Researcher: The target is the DNA primase/polymerase bifunctional N-terminal domain-containing protein from an unclassified Nocardia, possibly just one domain of it: MQFAACQPVLVCGAEFGAIDMPSVLGGHVLPLLSFSSVPVIADSRRTRWTFLVGIAPPQPGPVRADPTLVEYGVVQRARGQRVLLPVSNSGTGSQWANEPAPGGGTPQASSVLASAARVIASMTGLR

The starting nanobody, numbered sequentially along its chain, is: QVQLVESGGGLVQAGGSLRLSCAASGRIDYSYFYAWFRQAPGKEREFVAAVFSYIPDKYADSVKGRFTISRDNAKNTVFLQMNSLKPEDTAVYYCAAIRLLVGGGRLRRTYYWGQGTQVTVSS

Modeller: All structures and outcomes here are computed predictions, not measurements.

Researcher: The first trial is p.Ile98Leu, in the nanobody's CDR3, where the isoleucine rests on target Leu126. Would it bind better or worse than the starting design?

Modeller: Far worse, by prediction, with no reliable bound structure. Both residues are hydrophobic and equal in size, so shape probably matters: isoleucine branches closer to the backbone.

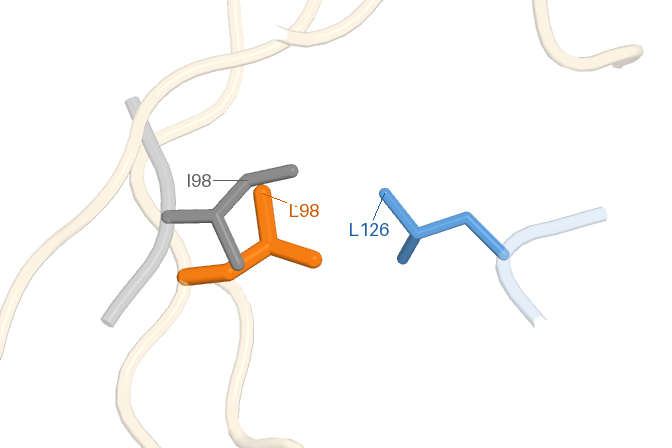
The p.Ile98Leu site beside target Leu126, with the old side chain gray, the new one orange and the target blue. These views use one predicted model apiece and draw its polar contacts as dashes; the discussion ignores those that don't recur across predictions.

Researcher: In CDR2, Ile55 touches target Pro22, Val24, Leu25 and Tyr72. Is p.Ile55Asn a poorer binder?

Modeller: Yes, it is predicted to be much poorer, and its placement is uncertain. A polar amide may be a bad match for this largely nonpolar patch.

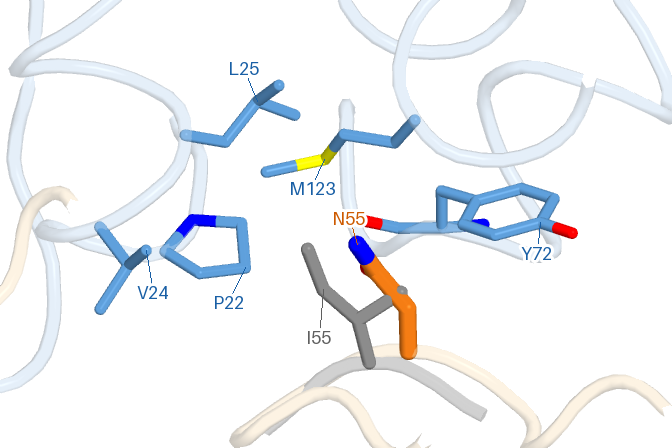
The p.Ile55Asn site with target Pro22, Val24, Leu25, Tyr72 and Met123.

Researcher: Next is p.Tyr30Pro + p.Leu100Ile + p.Arg109Ile. Tyr30 in CDR1 touches target Gly27 and Trp49. In CDR3, Leu100 contacts target His28, Val119 and Ser122, its backbone hydrogen-bonding to His28. Arg109 lies against target Leu126 and hydrogen-bonds to the backbone of Ser122 and Gly125. Your verdict?

Modeller: Strongly unfavourable; predicted binding falls and no credible complex emerges. Isoleucine cannot make arginine's side-chain hydrogen bonds, and proline restricts a loop, but the causes cannot be separated.

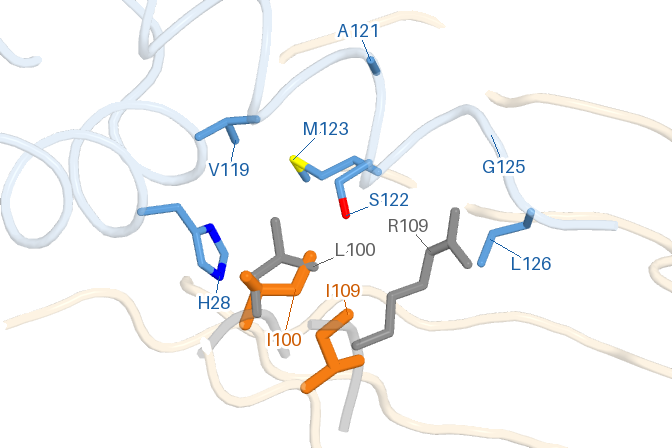
The p.Leu100Ile + p.Arg109Ile sites, overlaid on the earlier pose, near target His28, Val119, Ser122, Gly125 and Leu126.

Researcher: Arg99 in CDR3 only grazes target His28. Is p.Arg99Asn harmful or helpful?

Modeller: Neither, the prediction suggests. Asparagine grazes His28 too. Some contacts of the nanobody's Tyr30 and Leu100 disappear, including the hydrogen bond to target His28, apparently at little cost. The starting design stays.

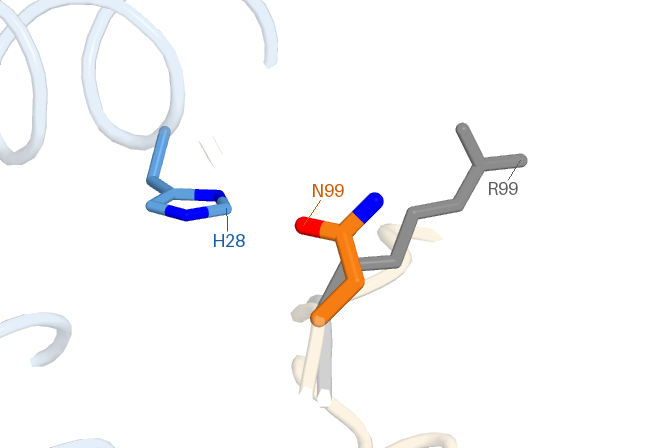
The p.Arg99Asn site beside target His28.

Researcher: Now p.Phe33Ile + p.Phe52Tyr + p.Leu107Phe, one mutation in each CDR. Phe33 touches target Met123, Phe52 touches Met123 and Thr124, and Leu107 touches Leu32, Val119 and Ser122. Does this bind more tightly?

Modeller: No, predicted binding is far weaker, without a dependable pose. Three packing residues change size or polarity together, and any could spoil the fit against the target's helices.

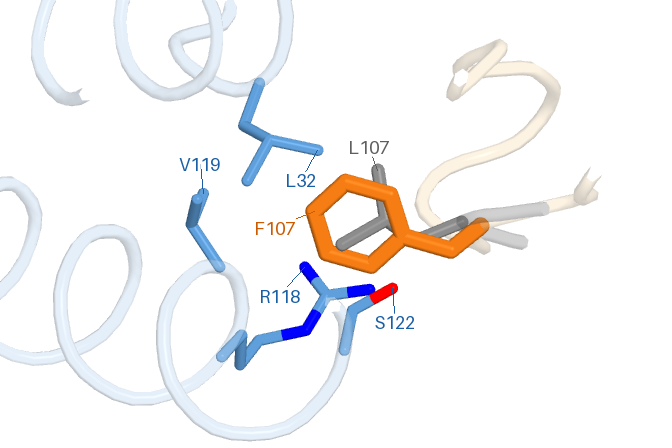
The p.Leu107Phe site with target Leu32, Arg118, Val119 and Ser122.

Researcher: Ser53 in CDR2 brushes target Pro22 and Val24. Would p.Ser53Asp bind better or worse?

Modeller: Better, by prediction, so it becomes the best design so far. Asp53 settles against target Val24. The nanobody's Arg109 gains another hydrogen bond to target Ser122, while its Leu100 loses the one to His28. No salt bridge appears, so the benefit may be indirect, perhaps through loop shape.

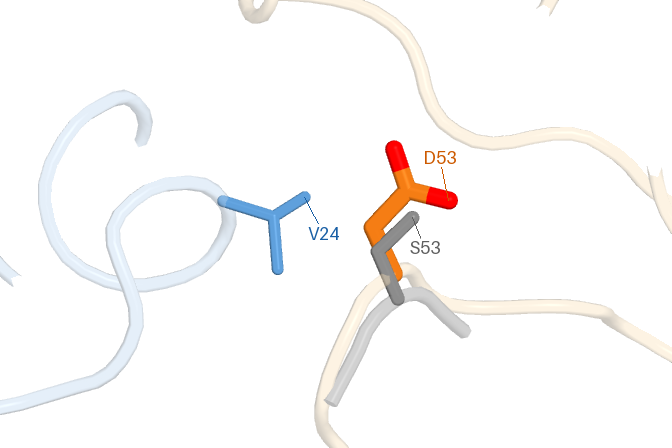
The p.Ser53Asp site beside target Val24.

Researcher: On that design comes p.Ile55Gly + p.Leu101Glu + p.Tyr111Thr. Ile55 now touches target Pro22 and Tyr72. In CDR3, Leu101 has no lasting contact and Tyr111 skims target Leu126. Is this a poorer binder?

Modeller: Yes, far poorer in the prediction, with no trustworthy arrangement on the target. Packing and charge change together, so this trial alone identifies no culprit.

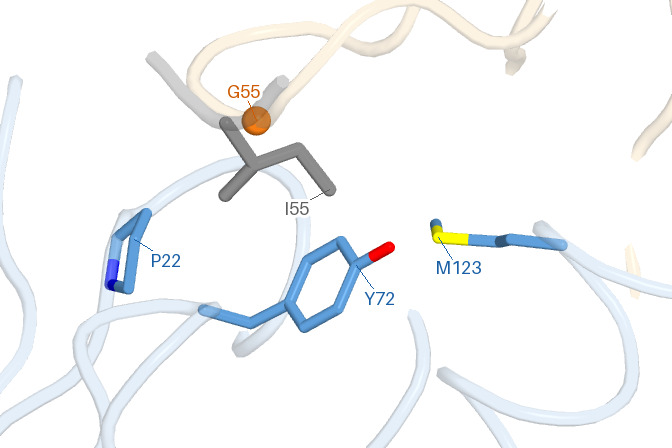
The p.Ile55Gly site, overlaid on the earlier pose, with target Pro22, Tyr72 and Met123.

Researcher: What is your verdict on p.Pro56Tyr + p.Ile98Leu + p.Tyr111Met? Pro56 in CDR2 sits against target Tyr72, Ile98 rests on Leu126, and Tyr111 skims that same leucine.

Modeller: Very unfavourable; computed binding drops and the pose is unresolved. Since p.Ile98Leu did this alone in the starting design, it may be enough here, which leaves the other two unjudged.

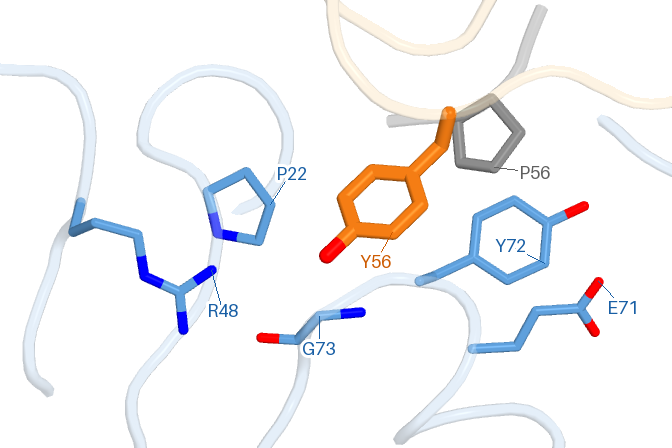
The p.Pro56Tyr site with target Pro22, Arg48, Glu71, Tyr72 and Gly73.

Researcher: Take p.Ile55Gly alone, removing the side chain that meets target Pro22 and Tyr72. Harmful or helpful?

Modeller: Harmful, by prediction, though less so than the triple containing it. Glycine hardly reaches Tyr72. The nanobody's Tyr54 picks up target Pro22 and its Pro56 picks up Glu71, but Arg109 loses its added bond to target Ser122. In this design, the neighbours seem not to replace the lost packing.

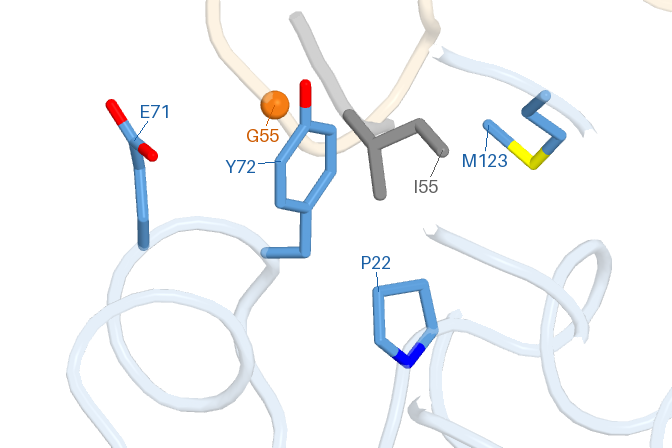
The p.Ile55Gly site with target Pro22, Glu71, Tyr72 and Met123.

Researcher: Leu101 has no persistent partner on the target. Does p.Leu101Glu alone bind more tightly than the best design so far?

Modeller: No, predicted binding is essentially unchanged, and the mutation is not kept. Glutamate finds no partner either, which probably explains why its charge is tolerated. The nanobody's Leu100 loses touch with target Val119. The earlier triple's large drop therefore seems to involve p.Tyr111Thr or the combination.

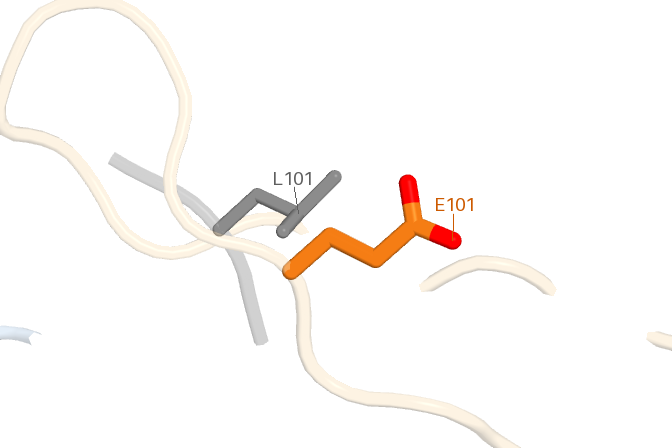
The p.Leu101Glu site, with no target residue close enough to draw.

Researcher: Next is p.Tyr30Phe + p.Tyr32Asn + p.Leu107Ile. In CDR1, Tyr30 touches target Gly27 and Trp49, and Tyr32 grazes His28. Leu107 now contacts target Leu32 and Arg118. Better or worse?

Modeller: Better, the model predicts, and all three join Asp53 in the best design so far. Neither new CDR1 residue keeps a stable contact, while Ile107 spans target Leu32, Arg118, Val119 and Ser122. The nanobody's Phe52 gains target Thr124, and its Ile55 and Leu100 gain Met123, although Leu100's contact with Val119 and Arg109's added bond go. Broader packing on the target's helices could explain the gain, but no single mutation can be credited.

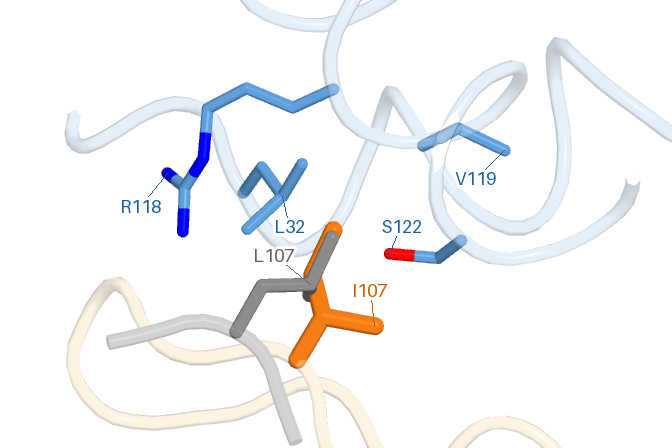
The p.Leu107Ile site with target Leu32, Arg118, Val119 and Ser122.

Researcher: Val102 in CDR3 lies against target Pro31 and Leu32. Is p.Val102His a poorer binder?

Modeller: No, it is predicted to be about equivalent, so valine stays. Histidine hydrogen-bonds to target His28 and touches Pro31 but gives up Leu32, and the nanobody's Ile107 loses target Arg118. The new bond may merely offset the lost packing.

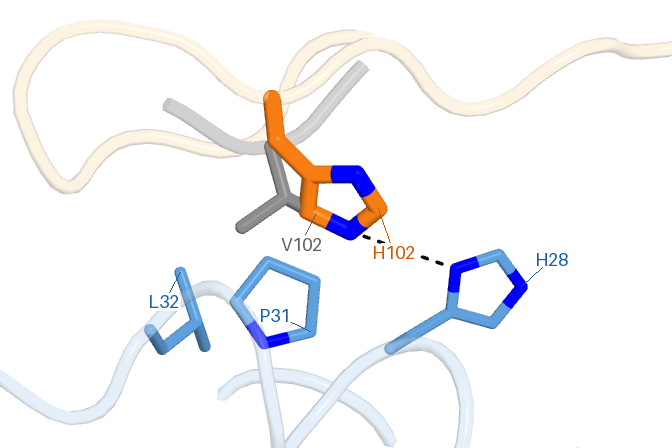
The p.Val102His site with target His28, Pro31 and Leu32.

Researcher: Now p.Ile55Gly is applied to this design, where Ile55 touches target Pro22, Leu25, Tyr72 and Met123. Your verdict?

Modeller: Favourable; predicted binding rises, and glycine is carried forward. It only brushes target Glu71 and Tyr72, but the nanobody's Tyr54 leaves target Thr47 and gains Pro22 and Leu25, while its Phe33 gains Leu126. Glycine's small size and flexibility may let the tyrosine take over the patch. The same mutation hurt before the changes at 30, 32 and 107, so its effect depends on the surrounding sequence.

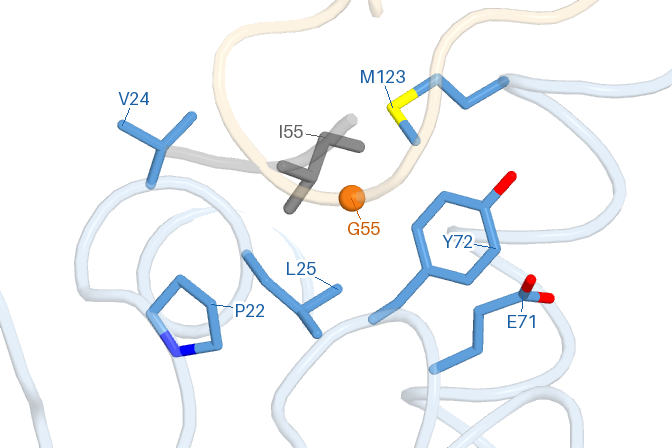
The p.Ile55Gly site with target Pro22, Val24, Leu25, Glu71, Tyr72 and Met123.

Researcher: Tyr54 now contacts target Pro22, Val24, Leu25, Tyr72 and Met123. Is p.Tyr54Leu harmful or helpful?

Modeller: Very harmful, according to the prediction. Leucine keeps only Pro22 and Leu25. Being hydrophobic seems insufficient, and it probably takes a broad ring to cover this patch.

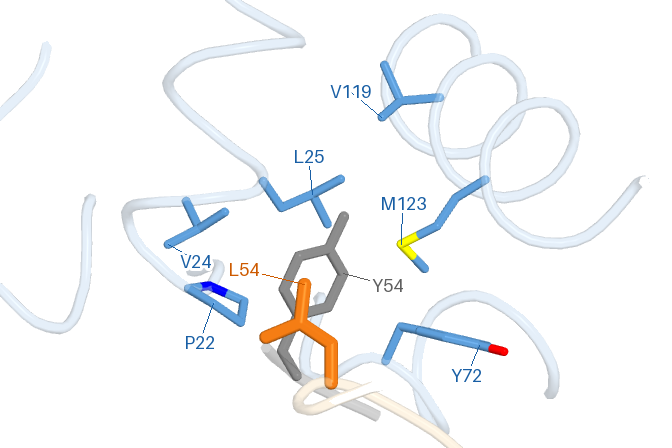
The p.Tyr54Leu site with target Pro22, Val24, Leu25, Tyr72, Val119 and Met123.

Researcher: Phe52 rests on target Met123 and Thr124. Does p.Phe52Glu bind more tightly?

Modeller: No, computed binding is much weaker, and the nanobody cannot be placed reliably. The likely cost is losing the ring's packing and putting a charge against an uncharged surface.

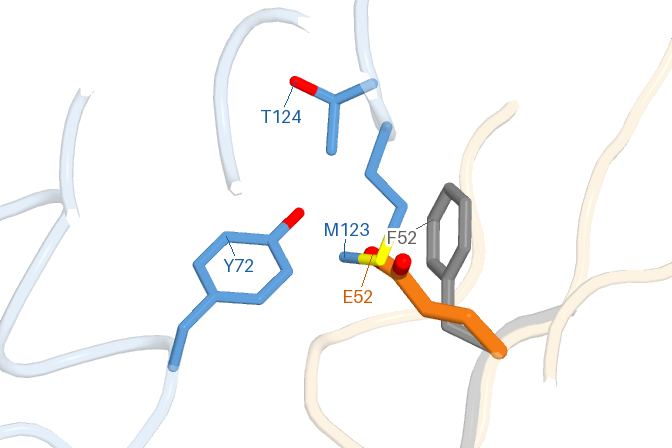
The p.Phe52Glu site, overlaid on the earlier pose, with target Tyr72, Met123 and Thr124.

Researcher: Ile107 touches target Leu32, Arg118, Val119 and Ser122. Would p.Ile107Tyr bind better or worse?

Modeller: Far worse, by prediction. Tyrosine reaches target His28, hydrogen-bonding to its backbone, and keeps Leu32 and Val119, but drops Arg118 and Ser122. Despite some gains elsewhere, the nanobody's Val102 loses target His28 and Pro31, and its Lys58 stops packing on Thr124. The ring probably crowds its neighbours. Phenylalanine here also belonged to a losing combination.

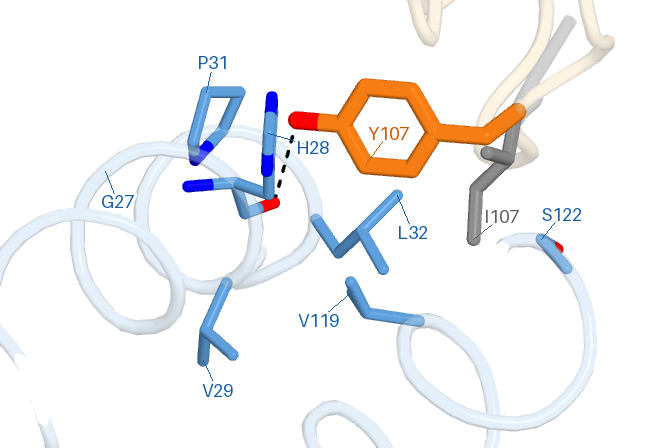
The p.Ile107Tyr site with target His28, Pro31, Leu32, Val119 and Ser122.

Researcher: Back to Tyr54, on target Pro22, Val24, Leu25, Tyr72 and Met123. Is p.Tyr54Asp a poorer binder?

Modeller: Yes, much poorer in the prediction. The nanobody adopts a different pose, with the new aspartate against target Asp43, a like charge. As with leucine, losing the ring is the likely problem, and a carboxylate suits the nonpolar patch poorly.

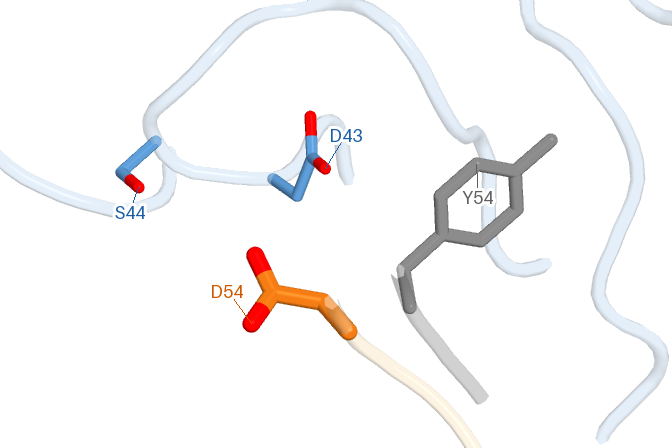
The p.Tyr54Asp site, with the old binder overlaid on the new pose, near target Asp43 and Ser44.

Researcher: What is your verdict on p.Phe33Leu + p.Gly105Asp + p.Tyr111Ser? Phe33 touches target Met123 and Leu126, the backbone of Gly105 in CDR3 hydrogen-bonds to target Arg118, and Tyr111 skims Leu126.

Modeller: Strongly unfavourable; predicted binding goes down. Leu33 and Asp105 keep those contacts, while Ser111 has no stable partner. In the nanobody's framework, Phe47 loses its packing and backbone hydrogen bond with target Arg127, although Phe37 picks up that residue. Lys58 also stops packing on target Thr124. The grip on the target's C-terminus may loosen, but which mutation is responsible is unclear.

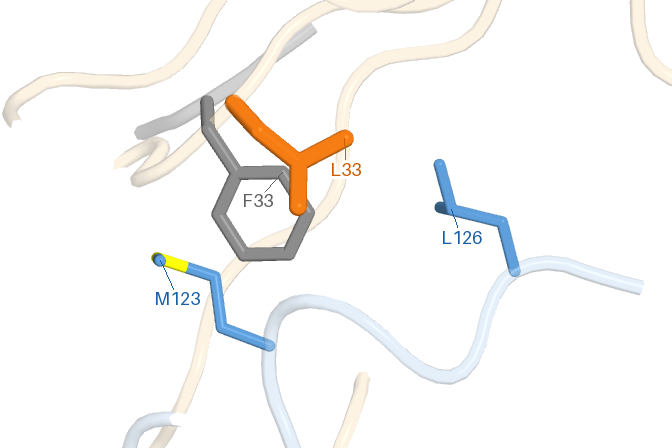
The p.Phe33Leu site with target Met123 and Leu126.

Researcher: Which design is best overall?

Modeller: The one carrying p.Tyr30Phe + p.Tyr32Asn + p.Ser53Asp + p.Ile55Gly + p.Leu107Ile. It is predicted to bind far better than the start, with a confidently modelled interface: QVQLVESGGGLVQAGGSLRLSCAASGRIDFSNFYAWFRQAPGKEREFVAAVFDYGPDKYADSVKGRFTISRDNAKNTVFLQMNSLKPEDTAVYYCAAIRLLVGGGRIRRTYYWGQGTQVTVSS

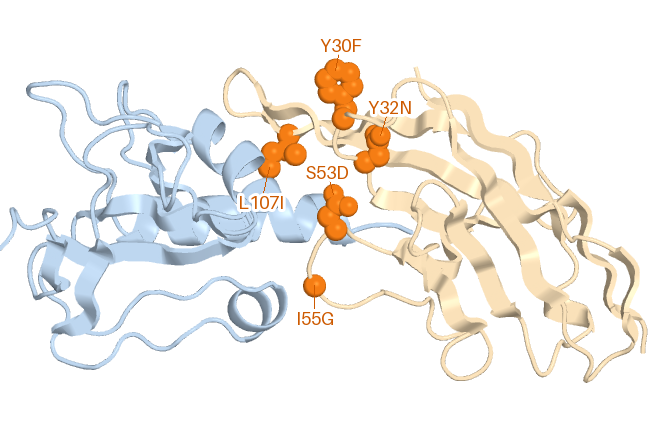
The whole final complex, with the target pale blue, the binder pale orange and side chains that differ from the start as orange spheres.

Researcher: What does this target want from a binder?

Modeller: The predictions favour well-fitted, mostly hydrophobic packing. In CDR2, they favour a broad ring at 54 covering target Pro22, Val24, Leu25, Tyr72 and Met123, and phenylalanine at 52 on Met123 and Thr124. Aspartate at 53 helps, while glycine at 55 helps only in the later sequence. In CDR3, they favour isoleucine at 98 on target Leu126, and a compact aliphatic residue at 107 between target Leu32 and the helix bearing Val119.

The best model also holds the target's C-terminal stretch with Phe33, Phe47, Lys58 and Arg109, the last three hydrogen-bonding to its backbone, though none is tested alone. Nanobody positions 99, 101 and 102 tolerate the polar replacements tried.

The predictions argue against leucine at 54 or 98, an acid at 52 or 54, asparagine at 55 and a bulky ring at 107. Replacing Tyr111 deserves caution, since it occurs only in losing combinations. They also favour judging the whole interface, because a new hydrogen bond need not repay the packing it displaces.